Designing a minibinder against bacterial dCMP deaminase

Target, dCMP deaminase: MNDRALLARAVELAGRCPPSETAFSVGALVVDAAGEVLAEGWSRRRDPHDHAEESALADLGAGWRAPPATTVYSSLEPCSARASRPRSCSDLILAADVDRVVFAWREPSLFVDGEGAELLRAHGVEVVELPELAEAARAPNAHLLH

Starting binder, 66 residues: GEEELKEVAAQLFRLFIRAAYAGEPVLEMAKKMPLSEFALKALKSFNLENQKEGYKQFMEKYGDLQ

This is the structural model for those sequences.
């Protein structure tokens, strides 16, 4: 299984997001131990408040439980809290028993301390950041950064 | 109105994110951006002495627009 290649595919999915002036555009994949893509998701896919990870997990159905060694790839670190929904993407990942999360970048660190990654690790999820894909992950968000 | 709130959310989100990305204080970045009077008033309601807390306050108030 090649994390870089699969994360790159998640990053490409961010290109499908409807434009936004108030939220980042994010892509996500759910991938099993064999490297098979079980679901795809992206920000604002079905609802203006959809997050990428949430969108992908929704395709697998309420109550879906991840087989061992299932990985969620997300272009941006999964959120640990949100105002619009009772459960964050990190909460959904934990509820599904996902074992691994791989992401490309975090929101600028001056104001954010990586609470999603900390929450996931505290519950035994392996969290991997691949910064070599950060520039690509930021590209659909350039209008928010500059 | 709701449209005005969305405009405030967009202006302030961009302000906070640009300031963080550039490594600049929020109030200095605000001088470089065309913020509406309503956005400026909303900005002053947040803790700008502790910008991490100010951003969390912003996200609590406007975060459902993400």
């Amino acid at each position: 299984m090649n994390d870089r290649a699969l994360l790159a595919r998640a990053v490409e999915l961010a290109g499908r997001c409807p434009p936004s002036e108030t939220a980042f555009s994010v892509g996500a994949l759910v991938v099993d131990a064999a490297g098979e893509v079980l679901a795809e998701g992206w920000s604002r896919r079905r609802d203006p408040h959809d997050h990428a990870e949430e969108s992908a997990l929704a395709d697998l159905g309420a109550g879906w439980r991840a087989p061992p060694a299932t990985t969620v790839y997300s272009s941006l670190e999964p959120c640990s809290a949100r105002a619009s929904r009772p459960r964050s993407c990190s909460d959904l990942i934990l509820a599904a028993d996902v074992d691994r999360v791989v992401f490309a970048w975090r929101e600028p660190s001056l104001f954010v301390d990586g609470e999603g990654a900390e929450l996931l690790r505290a519950h035994g999820v392996e969290v991997v950041e691949l910064p070599e894909l950060a520039e690509a992950a930021r590209a659909p968000n350039a209008h928010l950064l500059h | 109105g709701e449209e005005e709130l969305k405009e405030v959310a967009a202006q302030l989100f961009r302000l906070f994110i640009r300031a963080a990305y550039a490594g600049e204080p929020v109030l200095e970045m605000a001088k470089k951006m065309p913020l509406s009077e309503f956005a400026l008033k909303a900005l002053k309601s947040f803790n700008l002495e502790n910008q991490k807390e100010g951003y969390k306050q912003f996200m609590e108030k406007y975060g459902d627009l993400q």

The site consists mostly of target loops, including E21 to F24, P48 and H49, and E107 to D113, along with helical residues such as E115, R138 and H143 to L145. The binder meets it with helices 1 and 4 and its final residue. Every structure and binding outcome here is computed, and nothing is measured.

Each step alters the parent sequence, the best design so far. Changes are always in the binder, and target residues are labelled as such.

1. R14K: keep or toss, binding-wise? R14, in helix 1, forms a salt bridge with target E21. Prediction: keep; binding improves. Lysine preserves the bridge and also rests against target L144, while binder R18 gains a hydrogen bond to the backbone of target H143. The slimmer cation may fit better here. R14K enters the parent sequence.

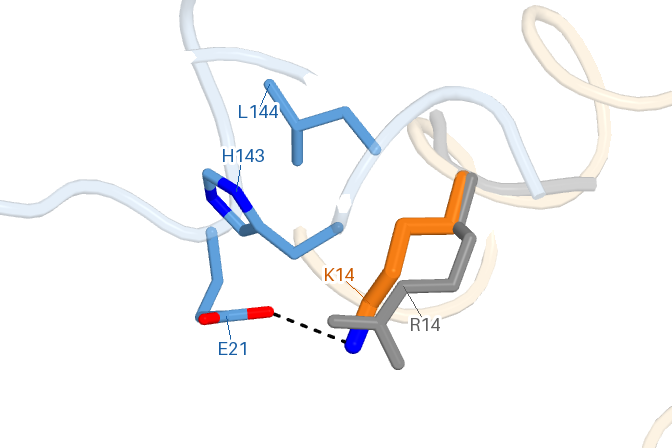
R14K, with the old side chain gray, the new one orange, and target E21, H143 and L144 blue. Here and below, any dashes link polar atoms that lie close in one sampled model; the description keeps to bonds found in a majority of the models.

2. Is F13D/K14Y a gain-of-affinity change? In helix 1, F13 nestles among target T22, A23, F24 and L144, and K14 contacts target E21 and L144. Prediction: no, it greatly reduces affinity. No reliable bound arrangement emerges. Putting a charge in a largely nonpolar patch and removing a salt bridge could both contribute.

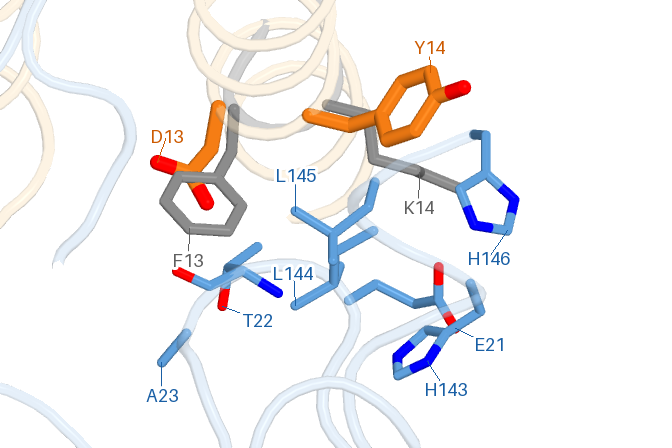
F13D/K14Y overlaid on the parent's pose, near target E21, T22, A23 and L144.

3. Is F16L/L65K something I'd regret ordering, binding-wise? F16 in helix 1 lies against target F111, while L65 in helix 4 grazes target T22 and H49. Prediction: probably; binding gets worse. L16 retains its partner. K65 forms a salt bridge with target E107, hydrogen bonds to the backbone at target F24 and E77, and touches target L76 and C79. Binder K14, however, loses both its partners, so gains near the tail may come at the expense of helix 1.

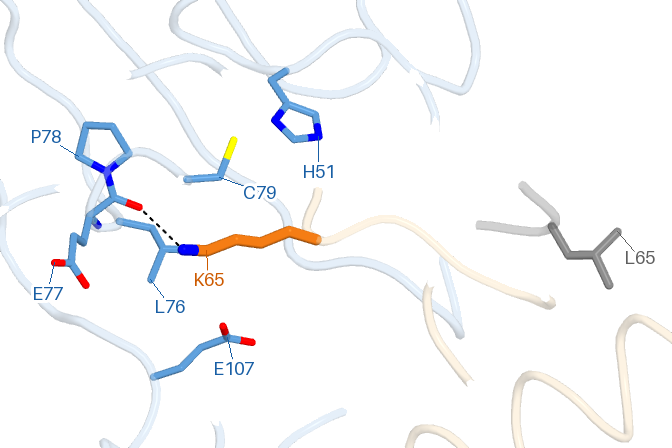
L65K, with the parent overlaid on the new pose, near target L76, E77, C79 and E107.

4. Y21Q/K52F: keep or toss? Y21 in helix 1 contacts target P108, R138, L145 and H146, hydrogen bonding to the arginine. K52 in helix 4 leans on target L110 and F111. Prediction: toss; binding worsens sharply. The binder's placement is uncertain, and losing either the ring at 21 or the charge at 52 might be responsible.

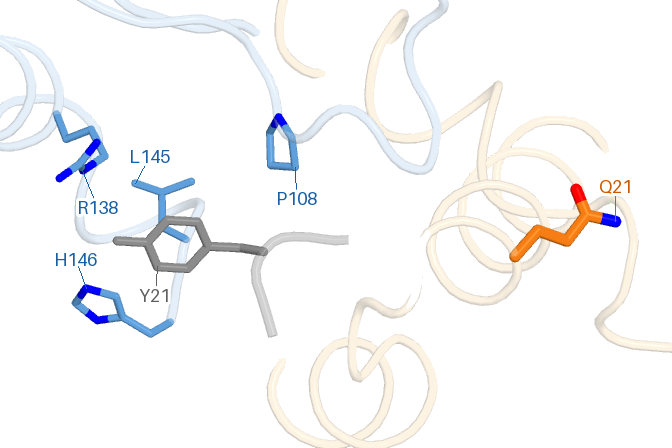
Y21Q overlaid on the parent's pose, near target P108, R138, L145 and H146.

5. Does K52I/M59F gain affinity? Both positions are in helix 4, where K52 meets target L110 and F111 and M59 skims target A83. Prediction: no, affinity falls. There is no dependable pose to explain why. Both nonpolar replacements of K52 have fared poorly, but neither comes alone.

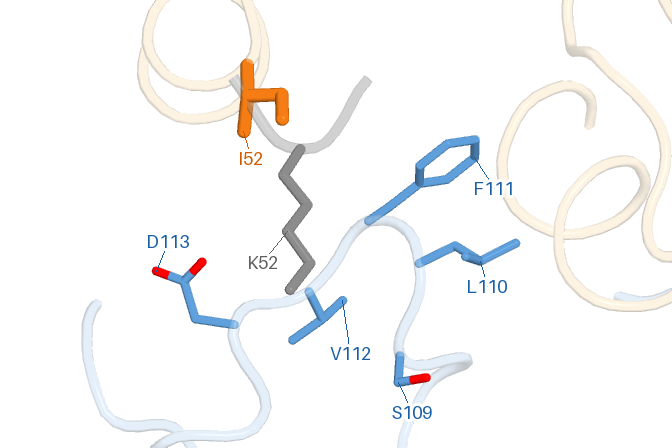
K52I overlaid on the parent's pose, beside target S109 to D113.

6. Would I regret ordering A20F/Q51P? A20 in helix 1 tucks against target P108, L110 and F111, and Q51 in helix 4 just reaches that same F111. Prediction: probably; binding gets worse. The new contacts cannot be assigned. Phenylalanine may crowd the target loop, and proline tends to disrupt helices.

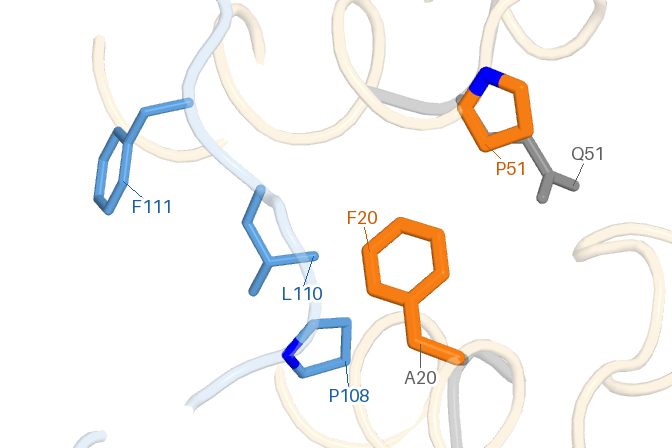
A20F/Q51P beside target P108, L110 and F111.

7. A9M/I17N: keep or toss? In helix 1, A9 brushes target T22, and I17 sits against target F24 and L145. Prediction: keep; binding improves. M9 makes fuller contact with target T22. N17 still touches target F24 and adds a hydrogen bond to target S109, which also gains contacts with binder A20 and the backbone of binder F16. Binder Y55 gains a hydrogen bond to target E107. A polar anchor on this loop plausibly helps, though the two changes are not separated. Both carry forward.

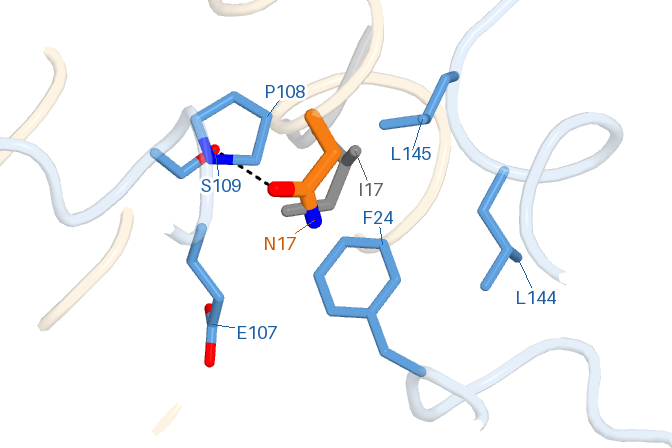
I17N among target F24, S109 and L145.

8. Is Y21F a gain-of-affinity substitution? Y21 touches target P108, R138, L145 and H146, with a hydrogen bond to the arginine. Prediction: no, affinity is about the same. Phenylalanine loses the hydrogen bond but keeps the same neighbours, suggesting that the ring matters more than the hydroxyl. The parent sequence retains Y21.

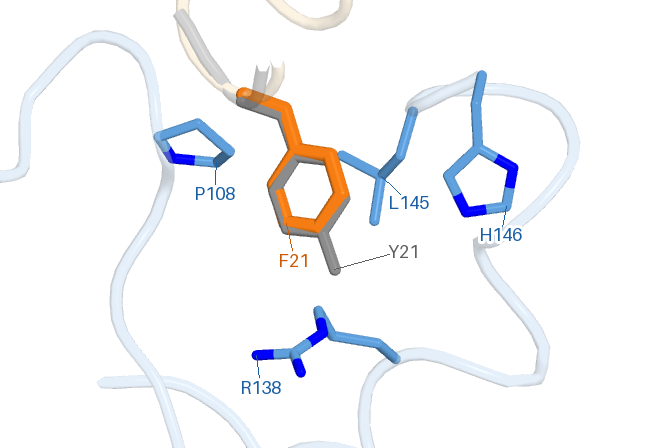
Y21F beside target P108, R138, L145 and H146.

9. Is Y21F/F38K an order I'd regret? Y21 has the contacts just described, while F38 in helix 3 makes no lasting contact with the target. Prediction: no, it improves binding. F21 sits as in step 8, and binder Y55 gains packing against target E107. The comparison with step 8 points to F38K, at least alongside F21. K38 also lacks a steady target partner, so direct contacts do not explain its effect. Both changes join the parent sequence.

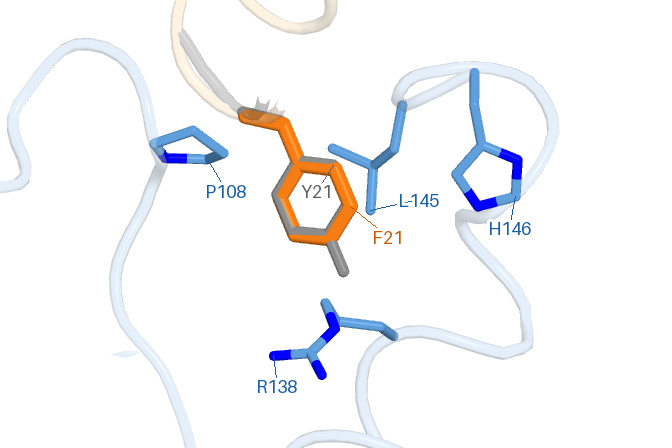
The Y21F part of Y21F/F38K, with target P108, R138, L145 and H146.

10. M9Y: keep or toss? M9 rests on target T22. Prediction: toss; binding worsens. Tyrosine keeps that contact and adds a hydrogen bond to the same residue's backbone, but binder K52 loses touch with target L110. The rigid ring may be harder to accommodate than flexible methionine, despite the extra bond.

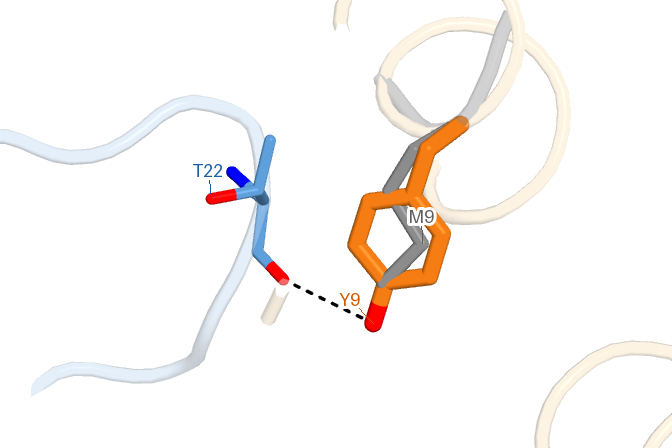
M9Y next to target T22.

11. Is M59R/L65F a gain-of-affinity change? M59 lightly touches target A83, as L65 does target T22 and H49. Prediction: no, affinity drops steeply. The binder shifts, with R59 grazing target A81 and V112, and F65 bonding backbone to backbone with target F24. Binder F16 and N17 lose their hydrogen bonds to target S109, which may outweigh the new contacts.

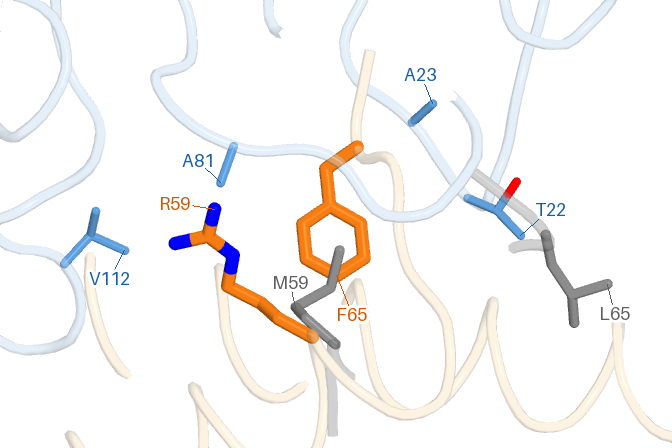
M59R/L65F, with the parent overlaid on the new pose, near target T22, A23, A81 and V112.

12. Would I regret ordering F13V/R18F? F13 covers target T22 to F24 and L144. R18, also in helix 1, bonds to the backbone of target H143 and lies along target L145 and H146. Prediction: probably; binding gets much worse. No trustworthy pose results. Valine may underfill the space at 13, and a phenylalanine side chain cannot supply arginine's hydrogen bond.

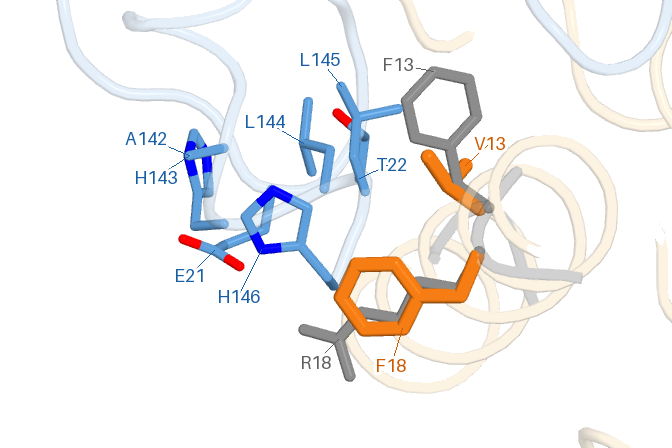
F13V/R18F overlaid on the parent's pose, near target T22 and H143 to H146.

13. A20R/L65D: keep or toss? A20 now fits against target P108 and S109, while L65 only skims target T22 and H49. Prediction: toss; binding worsens greatly. Where the binder sits is unclear. Arginine, like phenylalanine earlier, may be too large for position 20, though the new negative charge at 65 could also hurt.

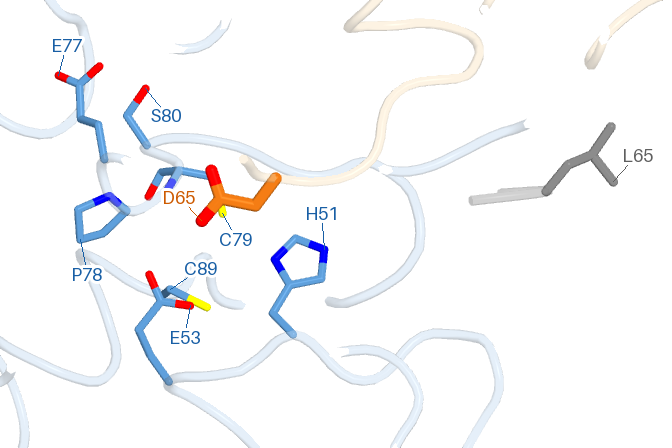
L65D overlaid on the parent's pose, near target H51, E53, E77 and C79.

14. Does N17I/Q66F gain affinity? N17 touches target F24 and bonds to target S109. The terminal Q66 hydrogen bonds to the backbone of target T22, touches target A23, and bonds through its own backbone to target H49. Prediction: no, affinity is much lower. I17 keeps target F24 but loses the serine bond, and F66 only brushes target T22, P48 and H49. Lost polar links at either position could account for this.

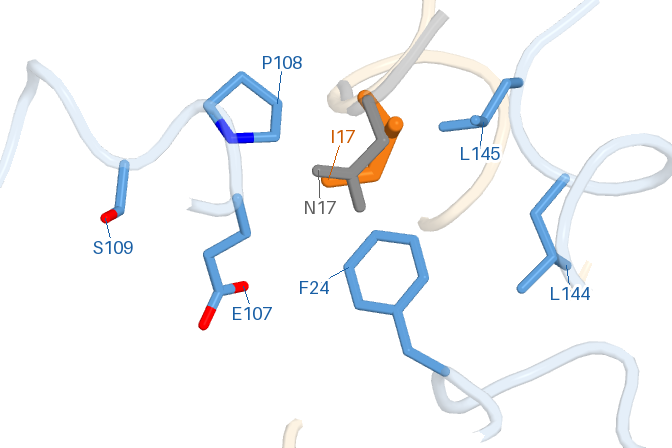
N17I among target F24, S109 and L145.

15. Is R18Y something I'd regret ordering? R18 bonds to the backbone of target H143 and contacts target L145 and H146. Prediction: probably; binding gets far worse. The modelled complex has no well-defined arrangement. This lone change shows that position 18 matters, perhaps because a long, flexible cation reaches backbone oxygens near the target helix's end better than a ring does.

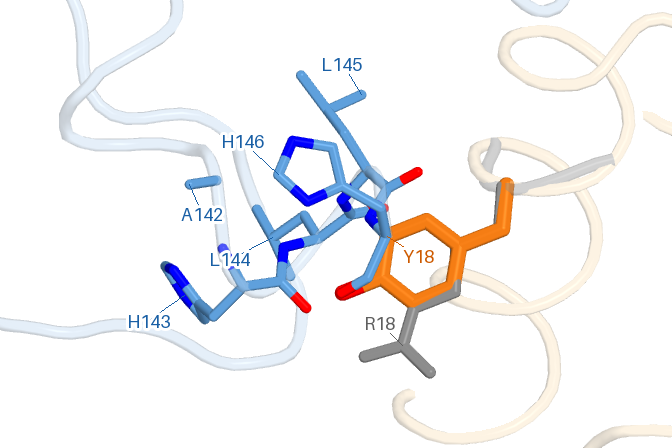
R18Y overlaid on the parent's pose, beside target A142 to H146.

16. Q66L: keep or toss? Q66 hydrogen bonds with target T22 and H49 and touches target A23. Prediction: toss; binding worsens sharply. Leucine keeps the backbone link to target H49 but merely rests against target T22. Elsewhere, binder F16 and R18 lose hydrogen bonds, and binder K52 loses a salt bridge to target E115. The glutamine amide may help hold the whole binder in position.

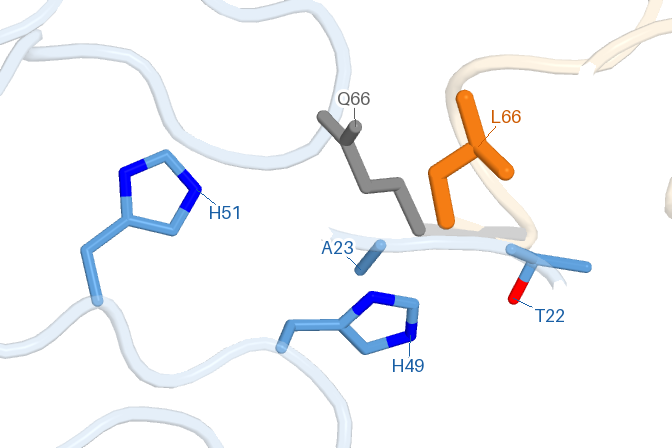
Q66L beside target T22, A23, H49 and H51.

The best design comes from step 9 and carries A9M/R14K/I17N/Y21F/F38K. It is predicted to bind far better than the starting binder, with a confidently modelled interface.

Final binder: GEEELKEVMAQLFKLFNRAAFAGEPVLEMAKKMPLSEKALKALKSFNLENQKEGYKQFMEKYGDLQ

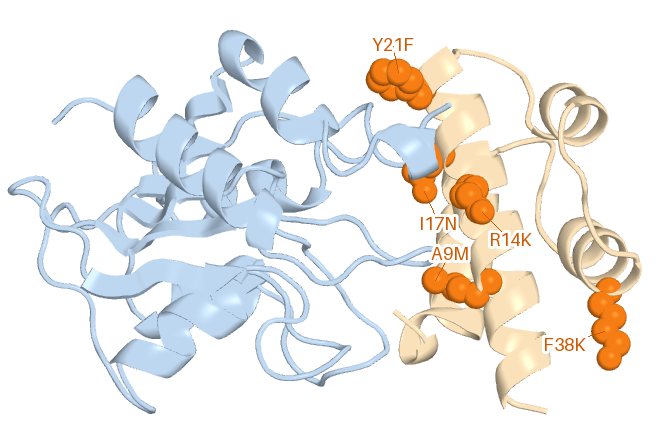
The final complex, with the target pale blue, the binder pale orange, and side chains that differ from the start as orange spheres.

The predictions favor an interface carried by helix 1, mixing packing with well-placed polar groups. They favor lysine at 14 for target E21, arginine at 18 for the backbone of target H143, and an aromatic ring at 21, with or without a hydroxyl. On the weaker evidence of paired changes, they also favor phenylalanine at 13, asparagine at 17 for target S109, and a small residue at 20. Methionine suits position 9 better than tyrosine, and lysine at 38 appears to help indirectly.

In the modelled helix 4, K52 and K56 pair with target E115 and Y55 bonds to target E107, although positions 55 and 56 are never varied. At the tail, glutamine at 66 is favored for its bond to the backbone of target T22. The predictions argue against rings at 18, bulk at 20, nonpolar side chains at 66, and new tail contacts that cost helix 1 its existing bonds.